Side-chain swaps in a minibinder against regX3

The surface that this binder covers on regX3, a sensory transduction protein from Micrococcales, centres on a helix where an exposed valine lies among arginines, a threonine and a histidine. To one side is a stretch rich in aspartates, and to another a loop leads into a helix that begins with a tyrosine.

The target sequence is: MDGGVTVDLSRKRVVLDGETAPLTYKEFELLQYLVLREGRTIERSELIGSLWSATDEDDVPNERTIDVHVRRLRSKLGRYEEIVRTVRGAGYRFDRHADVSVHHASTQSPDLF

The starting design, a helical minibinder of 64 residues, is: SMTEAEDRKIAREMLKEAVRRLKRHGASPEDIQRLYDIRNAAAEIDPDVAFEMIFRLLDEVLGQ

Folding the sequences together gives this model.
């Protein structure tokens, strides 16, 4: 009845079947990046460059760190893990399912406030 | 397994990187010691548990 996934971009949380998933900031940022680019395959180098853009060049992780983050994210998504797809040899992609809702920070009438 | 051995290697590299980052950000000796505690426990715990502990600590200390 409360089945499904809500990706709440304003509160920076994910709700699975009515319960908040225990994502770290980086796991949420990874999911958010893919969700906002639905259907696009994102290379590991792009994910690193985007998610660690404020990090000193000497502290930027190697590309294998992305694979660990995706694995941890999928584990926390549980039965919804397939919304983050591996595209072999290319990267990762968000595939929306009927059970996924995305809530944005902006509203339909920003000028009225 | 080969996957577990590879994960343990990745966790060790992440811990080295995390220590460098905390030191550069002026983190307290206590927070750096928390990374060393994870390293010391890493041989006894599932690599996935170690990854979770590392990521939680980095979130807490560095805000990311």

All structures and outcomes here are computed predictions, plausible but unconfirmed by measurement.

At the start, the binder's first helix lays Ile10 and Met14 against the target's Val68, while its Arg21 and Arg24 reach the acidic stretch. Its third helix sets Phe51 and Phe55 on the same valine, and its Asp48 and Glu52 pair with nearby positive charges. Each variant is made from, and compared with, the best design so far, called the parent sequence.

With aspartate 48 to proline and glutamate 52 to aspartate, both in the third helix, this binder is predicted to grip the target far worse. In the parent sequence, Asp48 forms salt bridges to the target's Arg71 and Arg72, and Glu52 to its Arg72 and Lys76. The variant cannot be placed reliably on the target. Proline removes a charge and may disturb the helix, and aspartate has less reach than glutamate, but neither swap can be blamed separately.

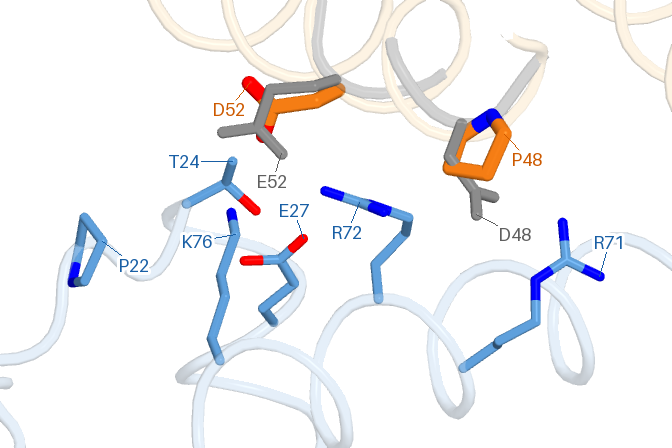
Aspartate 48 to proline and glutamate 52 to aspartate, laid onto the parent's pose, with old side chains in gray, new ones in orange and the target's Glu27, Arg71, Arg72 and Lys76 in blue. Each close-up shows one of several predicted models, with close polar atoms joined by dashes; the description keeps to bonds found in a majority of the models.

Against the parent sequence, glutamate 52 to valine likely loses heavily on predicted binding. No dependable bound arrangement emerges. Valine is short and neutral, so it cannot replace the salt bridges to the target's Arg72 and Lys76, and it also suits a helix less well.

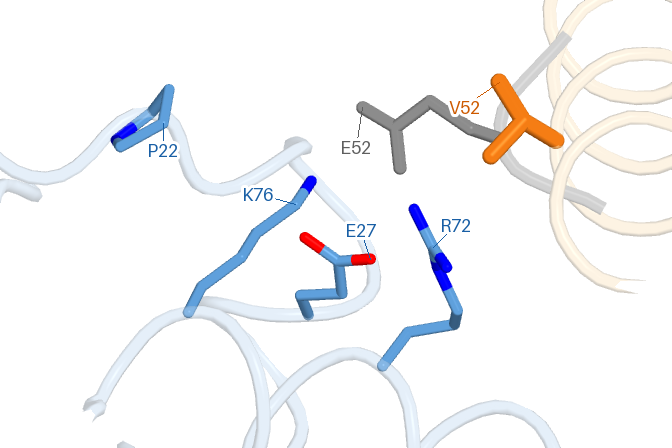
Glutamate 52 to valine, near the target's Glu27, Arg72 and Lys76.

Modelling suggests that, on swapping isoleucine 10 to leucine, the binder gains affinity for the target. Either residue rests against the target's Arg64 and Val68, and the binder's Met14 actually loses its contact with Val68, so the contacts do not explain the gain. Leucine branches farther from the backbone and may sit more comfortably in the first helix. This variant becomes the parent sequence.

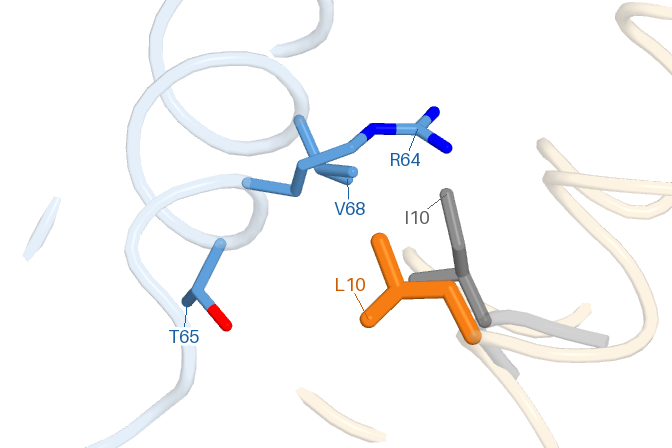
Isoleucine 10 to leucine, beside the target's Arg64, Thr65 and Val68.

The computed verdict on phenylalanine 51 to tyrosine is essentially unchanged binding. Both rings lie against the target's Val68 and Arg72, suggesting that there is room for the hydroxyl. Elsewhere, the binder's Met2 replaces Leu10 against the target's Arg64, and its Met14 regains the target's Val68. The parent sequence keeps phenylalanine.

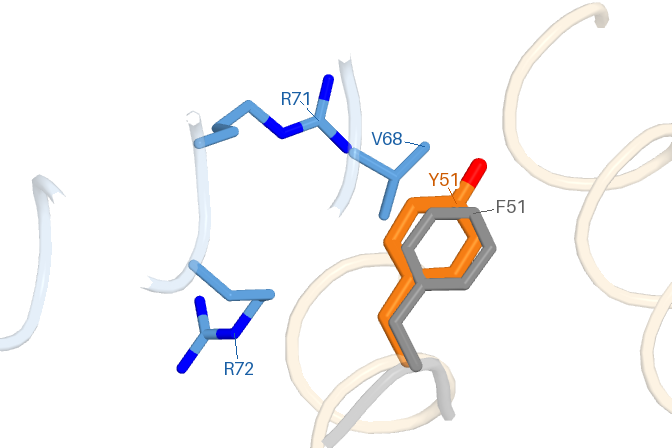
Phenylalanine 51 to tyrosine, with the target's Val68, Arg71 and Arg72.

The aspartate 59 to phenylalanine variant greatly underperforms the parent sequence in predicted binding. The binder's Asp59, late in the third helix, touches the target's Thr24 and Tyr25 and hydrogen-bonds to the backbone of that tyrosine. Phenylalanine keeps only the contact with Tyr25. Carboxylates suit the exposed backbone amides at the start of a helix, and a nonpolar ring probably cannot make up for that bond.

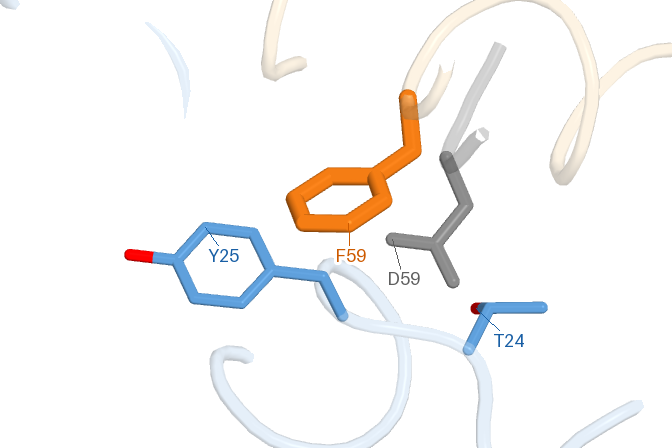
Aspartate 59 to phenylalanine, next to the target's Thr24 and Tyr25.

In terms of modelled binding, arginine 21 to tyrosine is a long step backward from the parent sequence. Arg21, on the first helix, lies against the target's Asp59, whereas the variant finds no convincing position on the target. A flexible, positive side chain plausibly suits this acidic stretch better than a neutral ring.

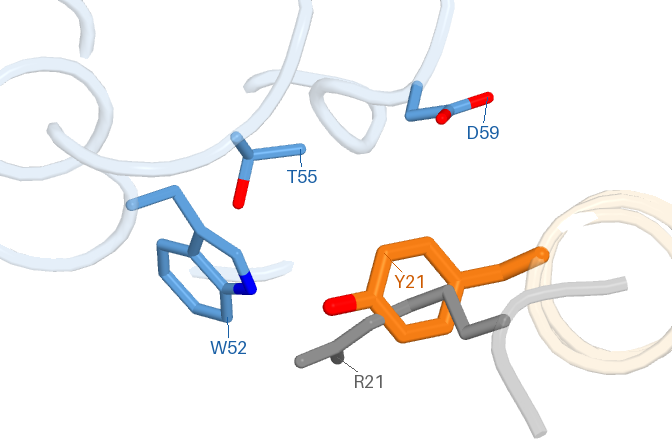
Arginine 21 to tyrosine, near the target's Trp52, Thr55 and Asp59.

With phenylalanine 51 to serine, the binder is expected to grip the target much more weakly. The ring covers the target's Val68 and Arg72, and without it the binder's placement becomes uncertain. Small, polar serine presumably leaves the hydrophobic centre of the interface unfilled.

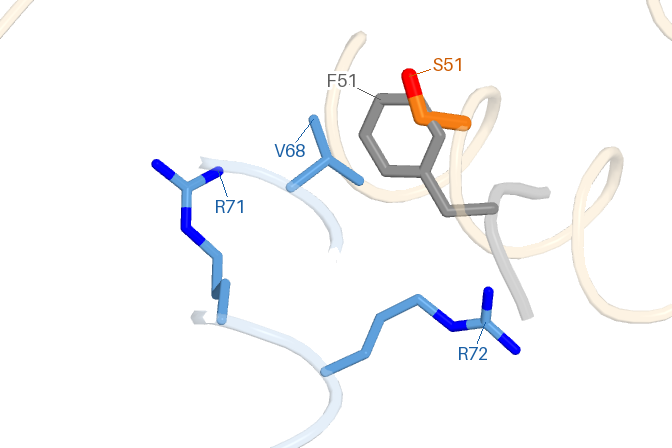
Phenylalanine 51 to serine, with the target's Val68, Arg71 and Arg72.

Against the parent sequence, aspartate 48 to glutamate likely ties on computed binding. In this parent, Asp48 forms a salt bridge to the target's Arg71. The longer glutamate keeps it, leans on that arginine and also pairs with the target's Arg72. The added contacts bring no evident benefit, perhaps because a more flexible side chain costs more to hold still. Asp48 stays.

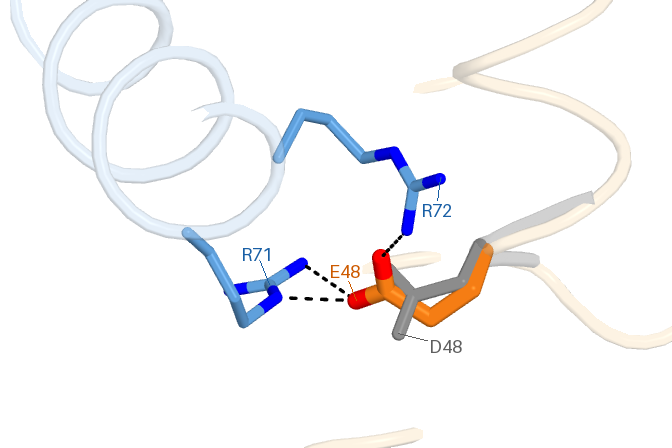
Aspartate 48 to glutamate, beside the target's Arg71 and Arg72.

Modelling suggests that, on swapping glutamate 17 to glutamine, the binder gains a great deal of affinity. Glu17, on the first helix, only grazes the target's Val60 and Pro61. Gln17 hydrogen-bonds to the backbone of the target's Asp58, Asp59 and Val60, and nestles against that Asp59. The likely reason is that an amide can donate hydrogen bonds to backbone carbonyls, which a carboxylate cannot, and is not repelled by the aspartates. Gln17 joins Leu10 in the parent sequence.

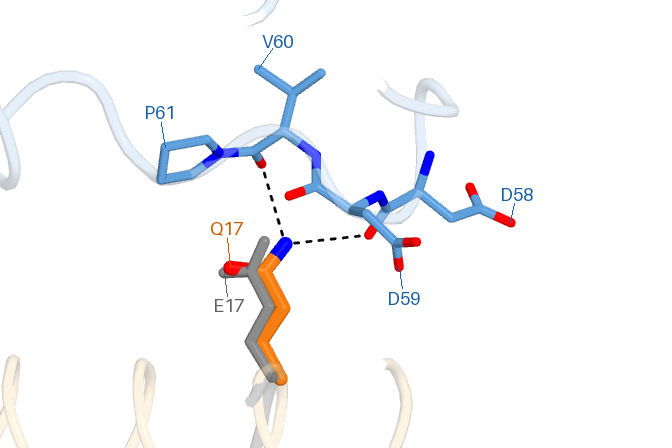
Glutamate 17 to glutamine, with the target's Asp58, Asp59, Val60 and Pro61.

The predicted verdict on glutamate 30 to alanine together with phenylalanine 51 to tyrosine is about the same binding. Position 30, on the second helix, makes no lasting contact with the target in either form, and either ring at 51 meets the target's Val68. The binder's Arg20 gains a hydrogen bond to the backbone of the target's Asp58, while the binder's Asp48 loses a salt bridge to the target's Arg72, a pairing that comes and goes between models. Neither swap is kept.

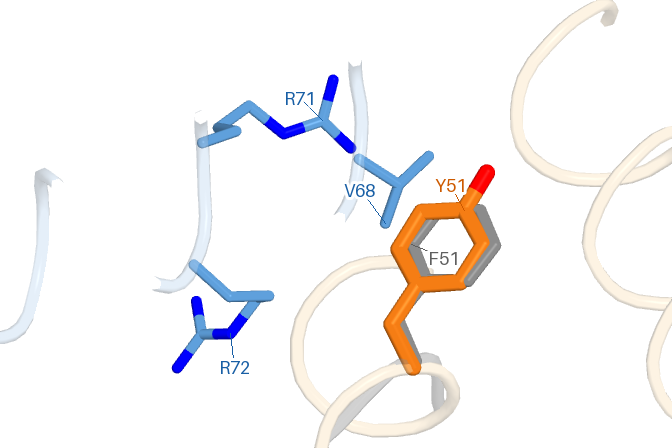
Phenylalanine 51 to tyrosine in the double swap, near the target's Val68, Arg71 and Arg72.

The variant carrying only phenylalanine 51 to tyrosine parallels the Gln17-bearing parent sequence in modelled binding. Contact with the target's Val68 is again preserved, suggesting that the ring does the work and the hydroxyl adds little. Phe51 remains.

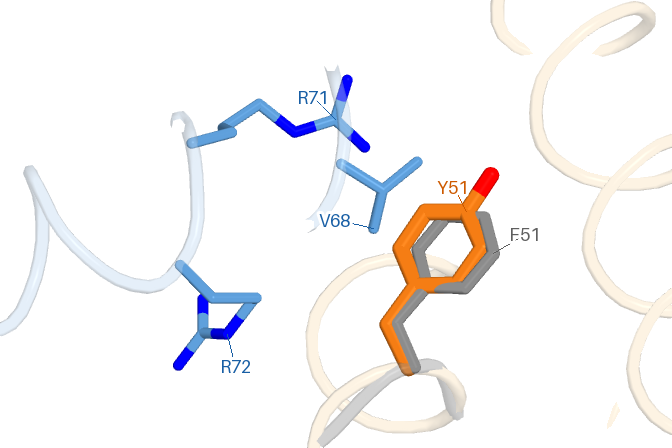
Phenylalanine 51 to tyrosine alone, with the target's Val68, Arg71 and Arg72.

In terms of predicted binding, phenylalanine 51 to asparagine is a large step backward. Where the parent's ring rests on the target's Val68, the variant yields no trustworthy complex. Taken with serine and tyrosine, this implies that the position needs a large ring, or at least comparable nonpolar bulk.

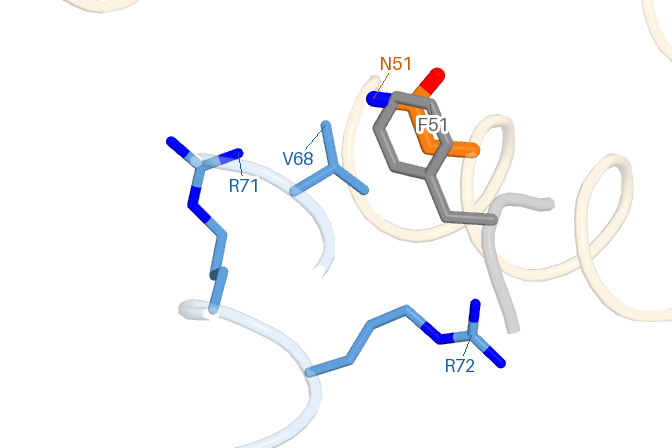
Phenylalanine 51 to asparagine, beside the target's Val68, Arg71 and Arg72.

With phenylalanine 55 to arginine and arginine 56 to threonine, the binder's computed grip on the target is far worse. In the parent's third helix, Phe55 sits against the target's Val68, His69 and Arg72, while Arg56 hydrogen-bonds to the backbone of the target's Pro22 and touches its Thr24. The variant has no well-defined binding position. It may suffer from a positive charge beside the target's Arg72, from threonine's short reach, or from both.

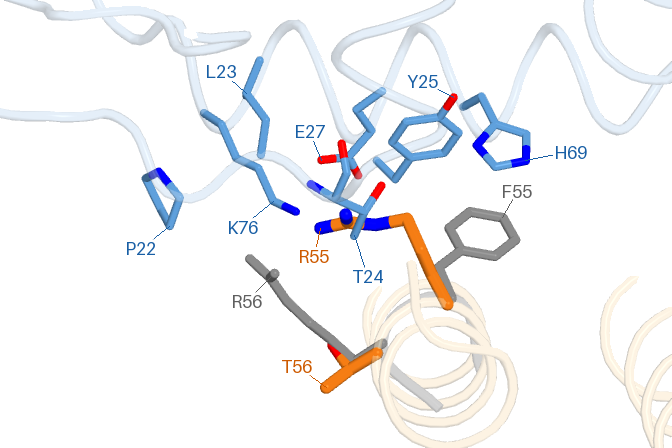
Phenylalanine 55 to arginine and arginine 56 to threonine, laid onto the parent's pose, with the target's Pro22, Thr24, His69 and Lys76.

Against the parent sequence, lysine 9 to alanine is expected to tie on binding. Although it adjoins Leu10 in the first helix, position 9 does not consistently touch the target as either residue, which probably explains the indifference. Lys9 is retained.

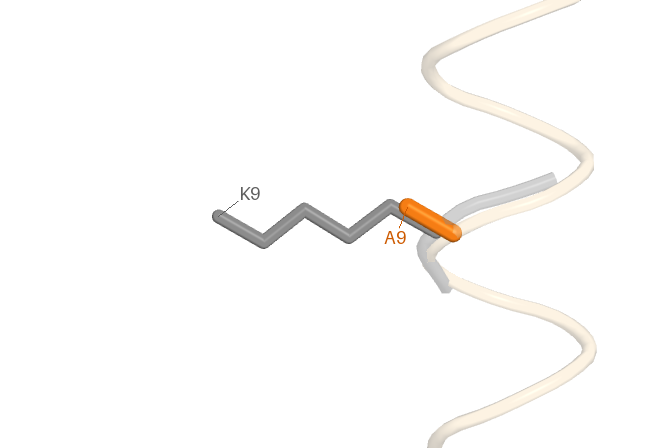
Lysine 9 to alanine, with no target residue close enough to be drawn.

Modelling suggests that, on swapping methionine 14 to isoleucine, the binder roughly retains its affinity. Met14 lies against the target's Thr65 and Val68, whereas the shorter isoleucine merely brushes Thr65. The methionine's contacts therefore seem dispensable, and the parent sequence stays as it is.

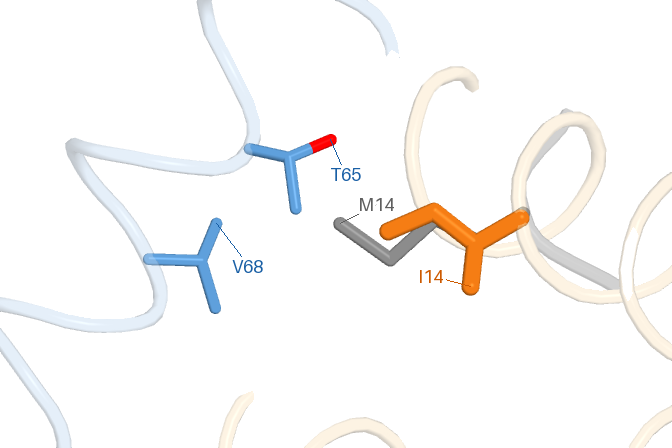
Methionine 14 to isoleucine, near the target's Thr65 and Val68.

The computed verdict on methionine 14 to isoleucine combined with leucine 22 to phenylalanine is improved binding. Ile14 again only skims the target's Thr65, and position 22, also in the first helix, has no stable target contact before or after. The binder's Leu10 picks up a contact with the target's Asn62. Since Ile14 alone ties, Phe22 appears to matter, by itself or in partnership with it. The larger ring might adjust how the binder's helices fit together, though the contacts do not establish this. Both swaps enter the parent sequence.

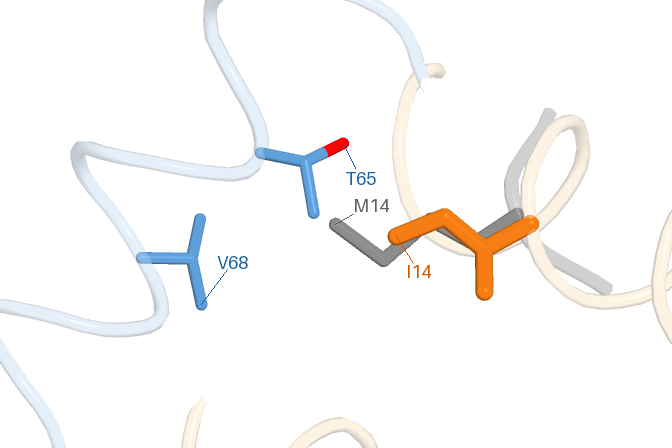
Methionine 14 to isoleucine in the double swap, with the target's Thr65 and Val68.

The phenylalanine 55 to tyrosine variant falls far short of the parent sequence in predicted binding. Tyrosine still meets the target's Val68 and His69, but trades contact with its Arg72 for its Thr65. The hydroxyl may shift the ring or be buried without a partner. A swap that is tolerated at position 51 is thus costly just one helical turn away.

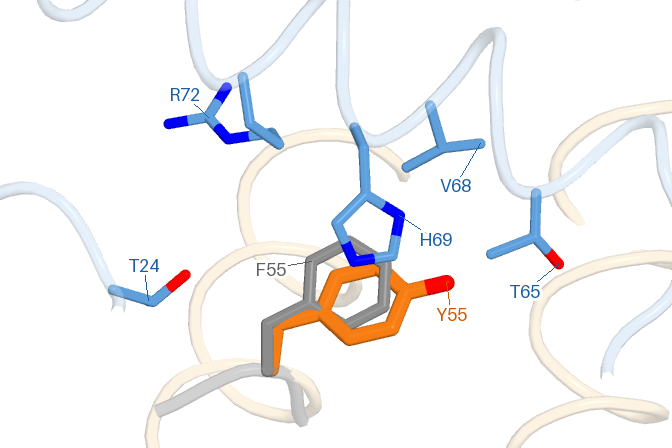
Phenylalanine 55 to tyrosine, among the target's Thr65, Val68, His69 and Arg72.

In terms of modelled binding, glutamate 52 to tyrosine is a major step backward. Tyrosine leans on the target's Arg72 but gives up the salt bridges to it and to Lys76, and the binder's Arg56 loses its hold on the target's Pro22 and Thr24. Like charges no longer crowd the target's Glu27 and Lys76, but that relief apparently cannot offset the losses.

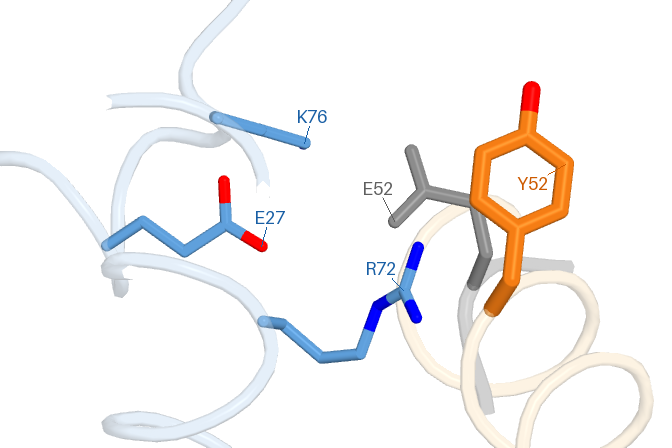
Glutamate 52 to tyrosine, with the target's Glu27, Arg72 and Lys76.

With glutamate 44 to tyrosine, the binder is predicted to grip the target about as well as before. Neither side chain at this second-helix position engages the target steadily, so the new ring presumably has nothing to contribute. The swap is not adopted.

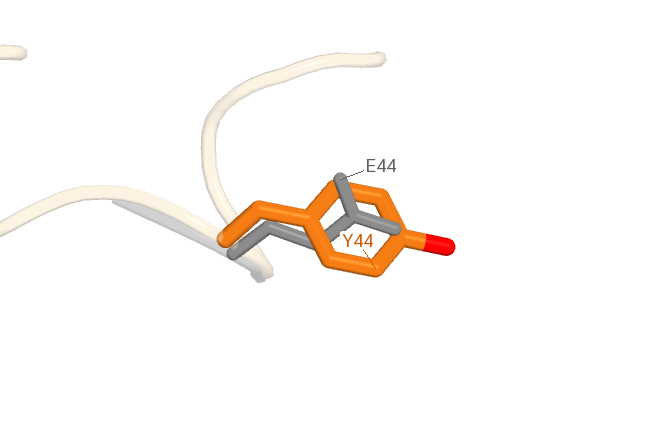
Glutamate 44 to tyrosine, with no target residue near enough to be shown.

The best design overall carries isoleucine 10 to leucine, methionine 14 to isoleucine, glutamate 17 to glutamine and leucine 22 to phenylalanine. It is predicted to bind far better than the starting design, and its interface is modelled with confidence.

Its sequence is: SMTEAEDRKLAREILKQAVRRFKRHGASPEDIQRLYDIRNAAAEIDPDVAFEMIFRLLDEVLGQ

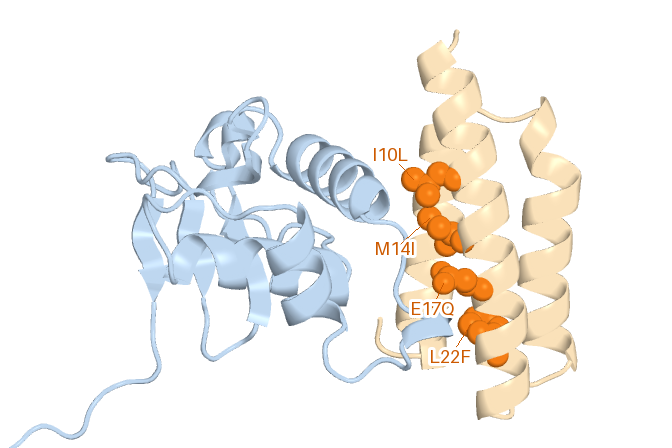
The whole final complex, with the target in pale blue, the binder in pale orange and the side chains that differ from the start as orange spheres.

At the centre of this surface, the predictions favor aromatic rings over the target's Val68: phenylalanine or tyrosine at binder position 51, and phenylalanine at 55. Nearby they prefer leucine to isoleucine at 10, against the target's Asn62 and Arg64. They also favor the binder's Phe22 in company with Ile14, although it lies off the interface.

Around that centre, they favor polar groups matched to the target's charges and exposed backbone. Facing the acidic stretch, the binder does best with a neutral hydrogen-bond donor, glutamine, at 17 and with arginine at 21. Glutamate at 52 reaches the target's Arg72 and Lys76, and aspartate at 59 bonds to the backbone of its Tyr25. Either acid serves at 48, opposite the target's Arg71. The binder's Asp7, Arg24, Arg56 and Gln64 also make polar contacts in the final model, but none is tested alone.

The predictions argue against small polar residues at binder position 51, a ring hydroxyl at 55, a negative charge at 17, and trading the charged side chains at 21, 52 or 59 for nonpolar or aromatic ones. The swaps tried at 9, 30 and 44 make little predicted difference.